Designing a minibinder against carbon monoxide dehydrogenase subunit G

The target is carbon monoxide dehydrogenase subunit G from Bacillota, possibly just one domain of it.

Target sequence: MQVAGSQKIAAPVETVWACLNDQEVLARCTPGCKQLTRVDEDQYEAELELGIAAIRGRYKGRIAIEDKEPPNRYRLNIEGEGGPGFVRASLVLDLEPQGDGTLLKYQGEAQVGGPVASIGQRVLGGVAKMIMGQFFGGLAREIEQRKAG

The starting design is an 89-residue helical minibinder: DEKEEIEKLIKKIEKIIDKFAEKIIKLFKKKKKDQGPVSDKDLDELLDLLEEVLDIWQEINNNKGNKKLYKKAKKKINKVEDKLEKLLQ

Co-folded model of the target and the binder:
Amino acid sequence: MQVAGSQKIAAPVETVWACLNDQEVLARCTPGCKQLTRVDEDQYEAELELGIAAIRGRYKGRIAIEDKEPPNRYRLNIEGEGGPGFVRASLVLDLEPQGDGTLLKYQGEAQVGGPVASIGQRVLGGVAKMIMGQFFGGLAREIEQRKAG
Amino acid sequence: DEKEEIEKLIKKIEKIIDKFAEKIIKLFKKKKKDQGPVSDKDLDELLDLLEEVLDIWQEINNNKGNKKLYKKAKKKINKVEDKLEKLLQ
């Protein structure tokens, strides 16, 4: 399935870029994240517990950051596996200056399999949209709080 | 203050969306097994309404000072809730 969206962030591109490469920021912004461990440069392992009804359960995941073009673009490759099923996703994130702030755009695709896939693509699309909005909305709040503080 | 109230509202809308998604999944499962009273058109309309709520929720996240958007979200949420109640009877 395809995923896409955008998030306005009231901070300069360089600040947003730094936060997108900060393990602690990524962990706090990831829905359900119980632990995020850096295992190599730009590679992380995650333990997640998601409460969203359609995909509720515990997951173990890997996140790899690839194709960096600082400070404007990188690719997130995400793999996750748990009792409800598995996911593989690849998202390109683009940071564009917008006045004194940044417009973060994300676009990519996700593949969902196992028992959870039976709920259908429209429901999975809604769940993905909510997860992405929670992550990037939380990122914006995290970054803006740091600037204010 | 005002921003804290809006963030609480955003979280409340997230919980409501999750509840709606759960109920819609129940309807999908019933329809798949035995063709219950709910038509494909009914499910498509519910999903269209839920997608509209999600879109407004994303707009609120991008424009947190815009109180018109959360009122718009409440109206859509009421429409989803009414349709779900009717279909789950």

The target's site comprises a helical stretch from S118 to R141, a loop around I52–A54, and a strand spanning A4–K8. All structures and binding outcomes here come from computational prediction, not measurement. Each round mutates the template, meaning the best design so far, and is compared with it. Mutated residues are always the binder's.

Round 1. Problem: A21 (helix 1) and L50 (helix 2) have no steady target contacts. Does A21I+L50F leave predicted affinity intact? Solution: Predicted affinity actually increases, and this becomes the template. I21 meets target V127, while F50 grazes target G126. Larger hydrophobic side chains probably fill spare room, though neither mutation can take sole credit.

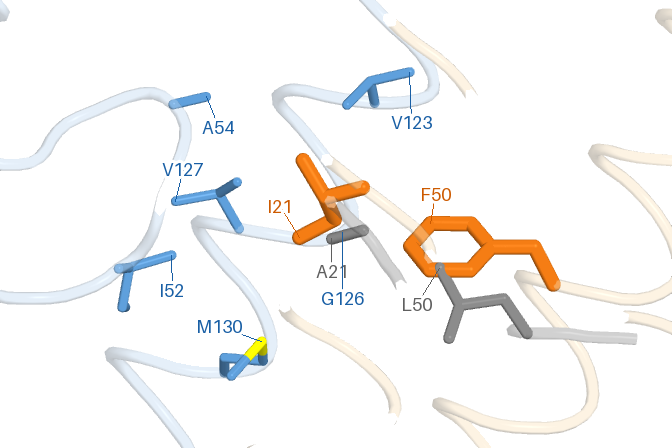
A21I+L50F near target V123, G126 and V127, with old side chains gray, new ones orange and target residues blue. Dashes in these pictures mark polar contacts in a single prediction; only those that persist from model to model count as bonds in the text.

Round 2. Problem: E14 (helix 1) touches target M130 and hydrogen-bonds to Q134; L54 (helix 2) touches target G126. Is the predicted effect of E14I+L54M on affinity positive, negative, or null? Solution: Negative. M54 extends to target K129 and M130, but I14 only rests against Q134. Losing the hydrogen bond may contribute, although the mutations are not separated.

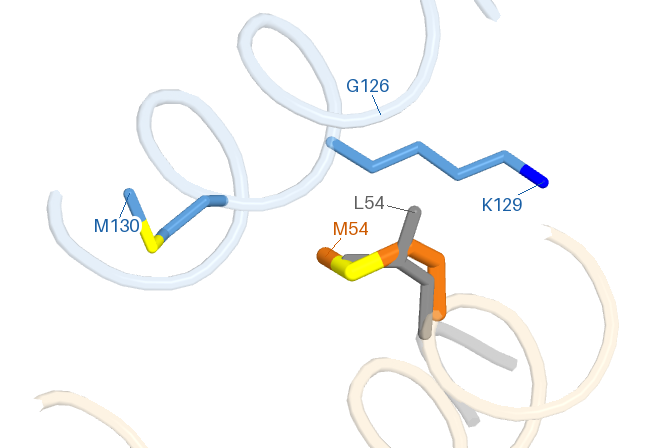
L54M beside target G126, K129 and M130.

Round 3. Problem: On helix 2, D55 forms a salt bridge with target K129, and N62 hydrogen-bonds to target Q7 and the backbone of S6 and K8. Estimate whether D55R+N62L improves, impairs, or maintains binding. Solution: It likely impairs binding severely. R55 finds no steady partner, and L62 merely touches Q7. Arginine would repel the lysine, and leucine's side chain cannot hydrogen-bond to the strand, so either could be responsible.

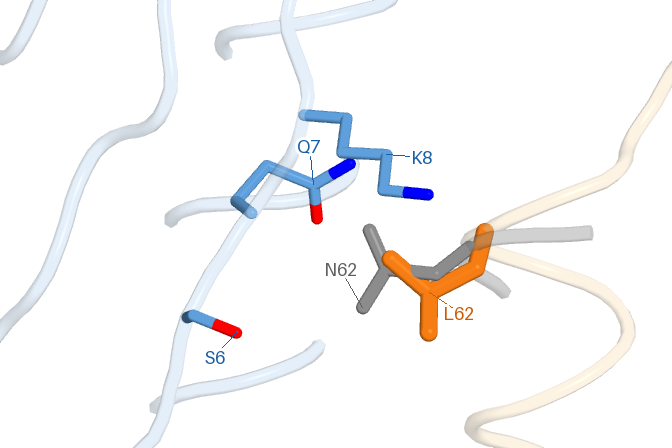
N62L beside target S6, Q7 and K8.

Round 4. Problem: E7 (helix 1) forms a salt bridge with target R141. Does E7G leave predicted affinity intact? Solution: Yes, it is about the same, and the template stays. G7 makes no steady contact, suggesting that this bridge contributes little.

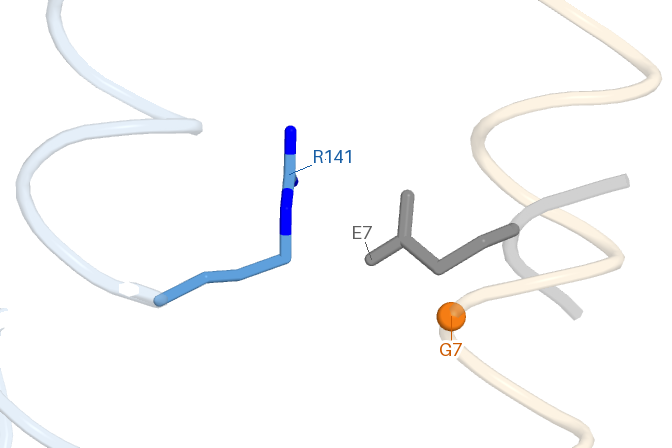
E7G near target R141.

Round 5. Problem: W57 (helix 2) lies against target M130, G133 and Q134. Is the predicted effect of W57Y positive, negative, or null? Solution: Positive, so Y57 joins the template. It retains the G133 contact, while binder E14 loses its hydrogen bond to target Q134. A smaller ring may sit more comfortably against the helix, but the contacts do not explain the gain.

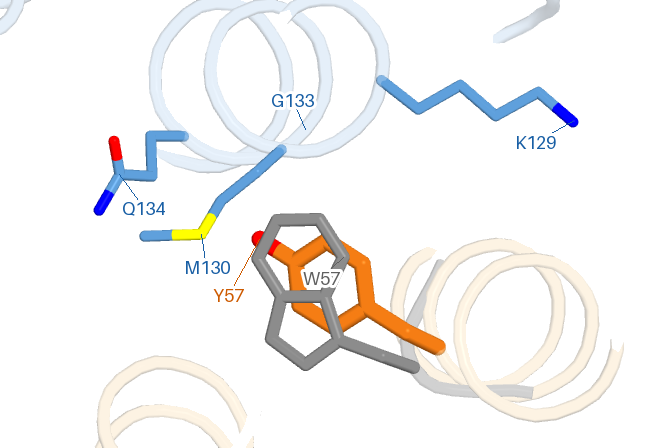
W57Y beside target M130, G133 and Q134.

Round 6. Problem: F20 (helix 1) has no steady target contact. Estimate whether F20L improves, impairs, or maintains binding. Solution: It likely impairs binding severely. L20 also stays off the target, but binder I21, E22 and F28 lose their contacts with target V127, A53 and V123, respectively, while F50 and Y57 gain some. The phenylalanine may support the positioning of helix 1.

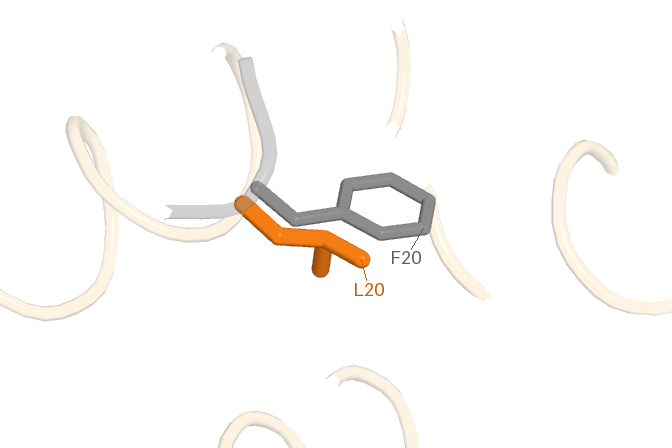
F20L, with no target residue close enough to draw.

Round 7. Problem: E7 forms a salt bridge with target R141, while K32 (helix 1) has no steady partner. Does E7Q+K32R leave predicted affinity intact? Solution: No, it drops sharply. Q7 hydrogen-bonds to R141, and R32 brushes target S118. Since glycine is tolerated at position 7, the lost bridge alone seems an unlikely cause, and the drop remains unexplained.

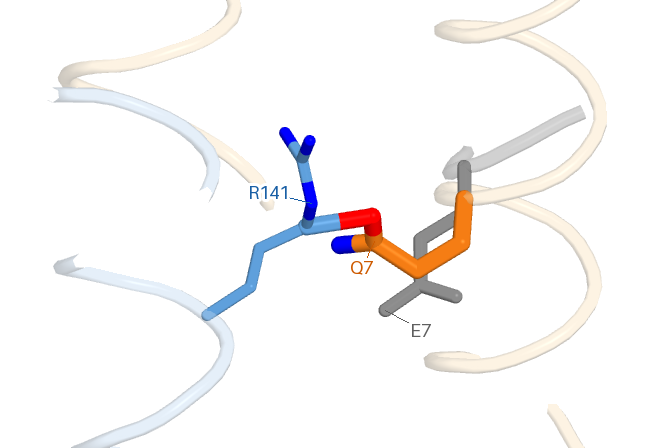
E7Q beside target R141.

Round 8. Problem: D18 (helix 1) hydrogen-bonds to the backbone of target A53 and touches M130. Is the predicted effect of D18K positive, negative, or null? Solution: Negative. K18 keeps only the M130 contact, and the bridge from binder D55 to target K129 disappears. The cost may reflect this wider shift more than the lost backbone bond.

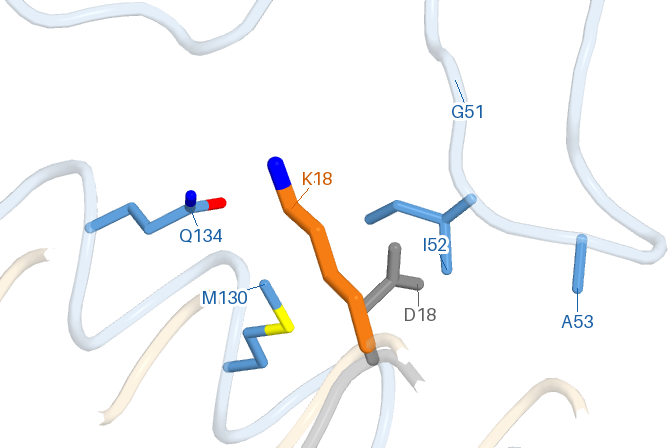
D18K near target I52, A53 and M130.

Round 9. Problem: E7 pairs with target R141, and E14 touches target Q134. On helix 2, L47 rests against target R122, with which D48 forms a salt bridge. Estimate whether E7S+E14R+L47E+D48I improves, impairs, or maintains binding. Solution: It likely impairs binding severely. The complex is too uncertain to read contacts from. Removing acids and adding an arginine plausibly suits this positively charged site poorly, but no single mutation can be blamed.

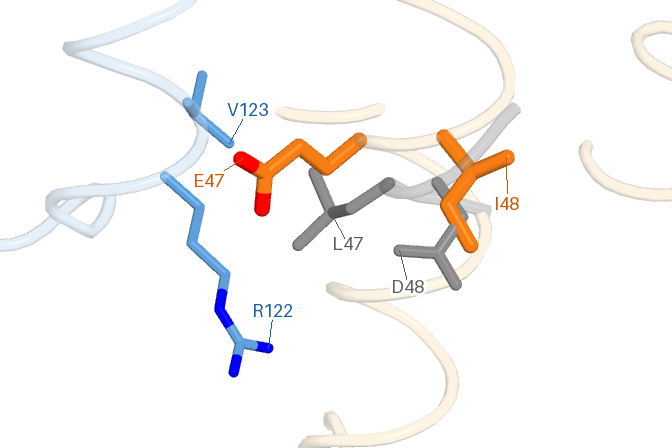
L47E+D48I near target R122 and V123.

Round 10. Problem: D48 forms a salt bridge with target R122. Does D48T leave predicted affinity intact? Solution: No, it drops. T48 still hydrogen-bonds to R122, which suggests that the negative charge itself matters.

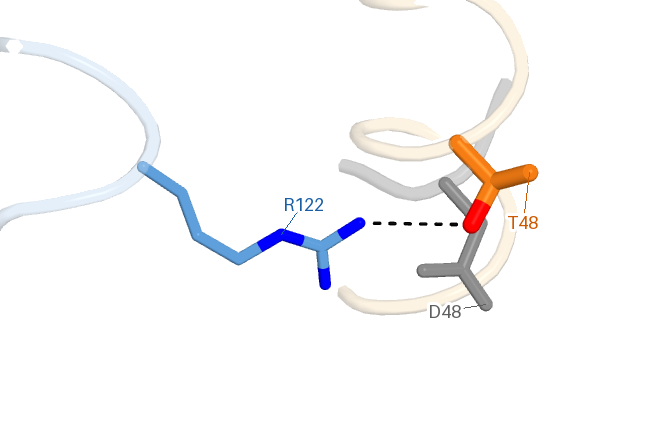
D48T beside target R122.

Round 11. Problem: F28 (helix 1) leans on target V123. Is the predicted effect of F28I positive, negative, or null? Solution: Positive, and I28 enters the template. It lightly touches target I119 and V123, and binder K32 gains a hydrogen bond to the backbone of target S118. Less bulk may let this end of the helix settle closer.

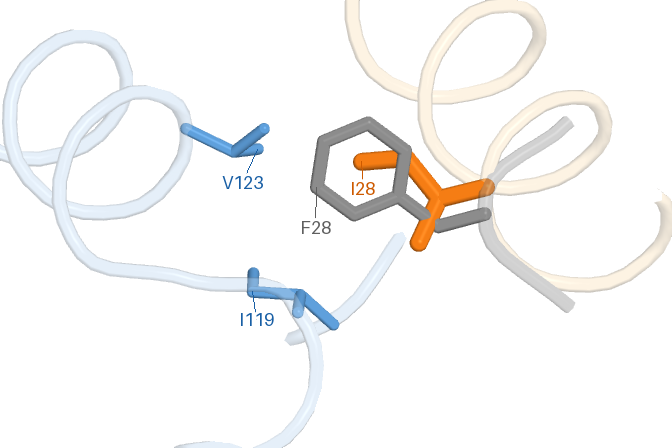
F28I beside target I119 and V123.

Round 12. Problem: L54 touches target G126 and K129, whereas D1 and N63 (loops) and K29 (helix 1) lack steady contacts. Estimate whether D1S+K29R+L54M+N63D improves, impairs, or maintains binding. Solution: It likely improves binding, and all four mutations carry forward. Only M54 contacts the target, adding M130 to its partners. Flexible methionine may suit that surface, but it also appears in the unsuccessful round 2, so the credit is uncertain.

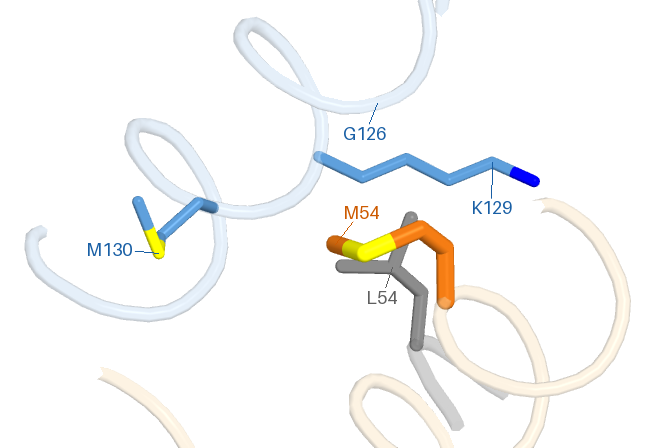
L54M beside target G126, K129 and M130.

Round 13. Problem: E7 and E51 (helix 2) form salt bridges with target R141 and R122, respectively. K32 hydrogen-bonds to target S118's backbone, and N61 (helix 2) has a backbone hydrogen bond with target Q7. Does E7L+K32E+E51R+N61Q leave predicted affinity intact? Solution: No, it drops sharply. Q61 adds a bond to target G133's backbone, but both bridges and the S118 bond vanish. Repulsion between R51 and target R122 is one plausible cause.

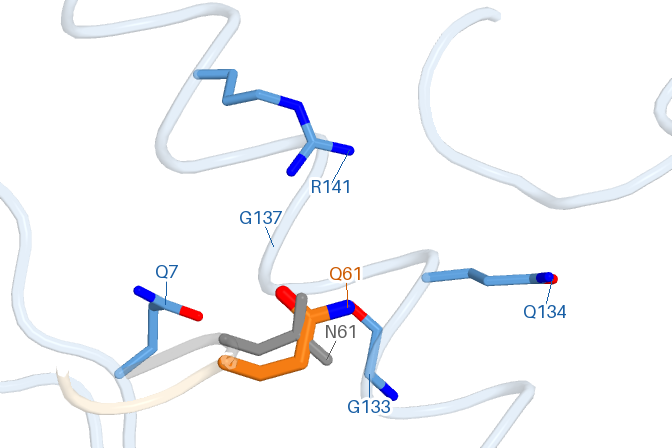
N61Q near target Q7 and G133.

Round 14. Problem: In the current template, D18 hydrogen-bonds to target A53's backbone. Is the predicted effect of D18K now positive, negative, or null? Solution: Essentially null, so the template stays. K18 touches target M130, and this time binder D55 keeps its bridge. The backbone bond appears dispensable, with the mutation's cost depending on the surrounding design.

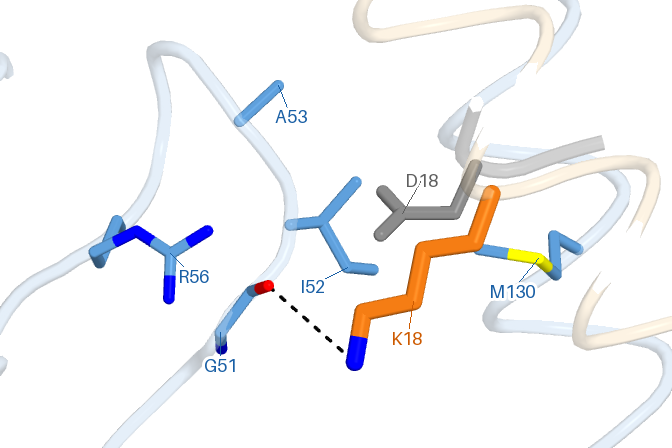
D18K near target I52, A53 and M130.

Round 15. Problem: K79 (helix 3) has no steady target contact. Estimate whether K79L improves, impairs, or maintains binding. Solution: It likely impairs binding. L79 stays clear of the target too, so contacts offer no explanation; an effect on the binder's own fold is possible.

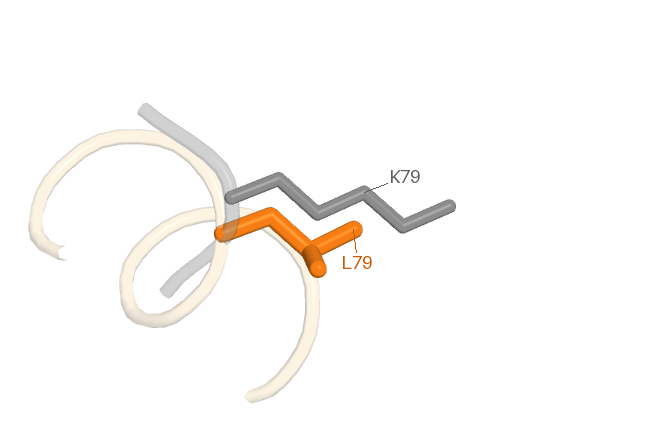
K79L, with no target residue close enough to draw.

Round 16. Problem: E14 hydrogen-bonds to target Q134. D18, K32 and Q58 (helix 2) bond to the target backbone at A53, S118 and A4, respectively. Does E14W+D18L+K32Y+Q58D leave predicted affinity intact? Solution: No, it drops sharply. W14 and L18 touch target M130, but all these hydrogen bonds disappear, and binder F50 and Y57 lose their contacts with the target helix. The added bulk may disturb the fit.

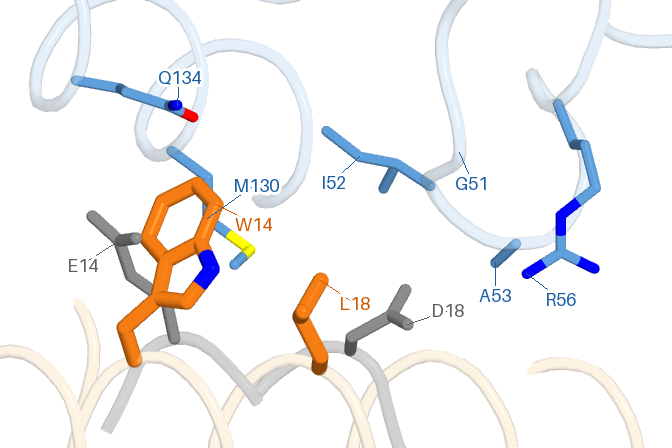
E14W+D18L near target I52, M130 and Q134.

Round 17. Problem: On helix 1, K3 has no steady contact, E22 grazes target A53, and I28 brushes target I119 and V123. D55 pairs with target K129. Is the predicted effect of K3D+E22F+I28S+D55R positive, negative, or null? Solution: Strongly negative. F22 still only grazes A53, while D3, S28 and R55 have no steady partners. Losing hydrophobic contact and reversing a paired charge may both contribute.

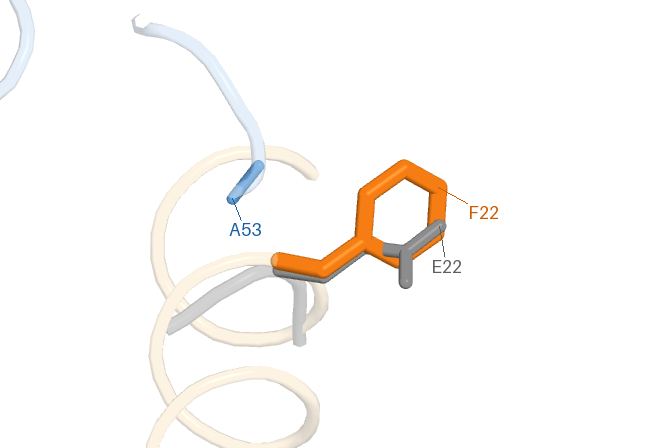
E22F beside target A53.

The best design overall is the round 12 template, predicted to bind far better than the start, with a confidently modelled interface. It carries D1S+A21I+F28I+K29R+L50F+L54M+W57Y+N63D.

Final sequence: SEKEEIEKLIKKIEKIIDKFIEKIIKLIRKKKKDQGPVSDKDLDELLDLFEEVMDIYQEINNDKGNKKLYKKAKKKINKVEDKLEKLLQ

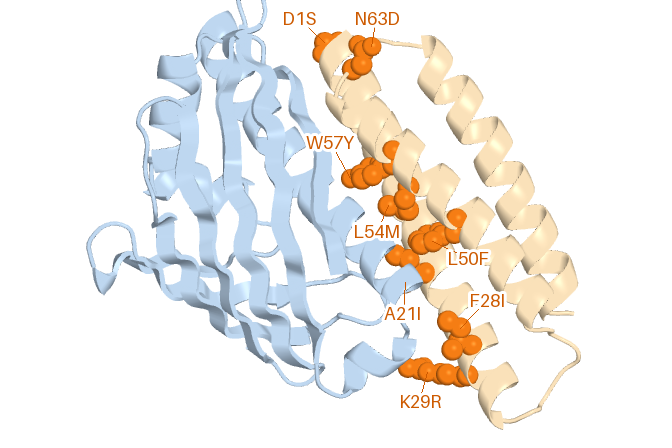
The final complex, with the target pale blue, the binder pale orange and side chains that differ from the start as orange spheres.

The predictions favor a hydrophobic center: binder I17, I21, I25, F50, M54 and Y57 cover the target helix from I119 to G133 and the nearby loop. Isoleucine is preferred to phenylalanine at position 28, and tyrosine to tryptophan at 57. Around this center, they favor acids at binder positions 44, 48, 51 and 55, facing target R122 and K129, with the clearest evidence at 48. The best model also retains polar E14 against target Q134, and Q58, N61 and N62 along the target strand. Binder positions 7 and 18 appear less demanding.

The predictions argue against arginine at 51 or 55 and wholesale replacement of polar contacts with hydrophobic ones, although that evidence comes from combined mutations. They also favor keeping binder F20 and K79, even though neither steadily touches the target.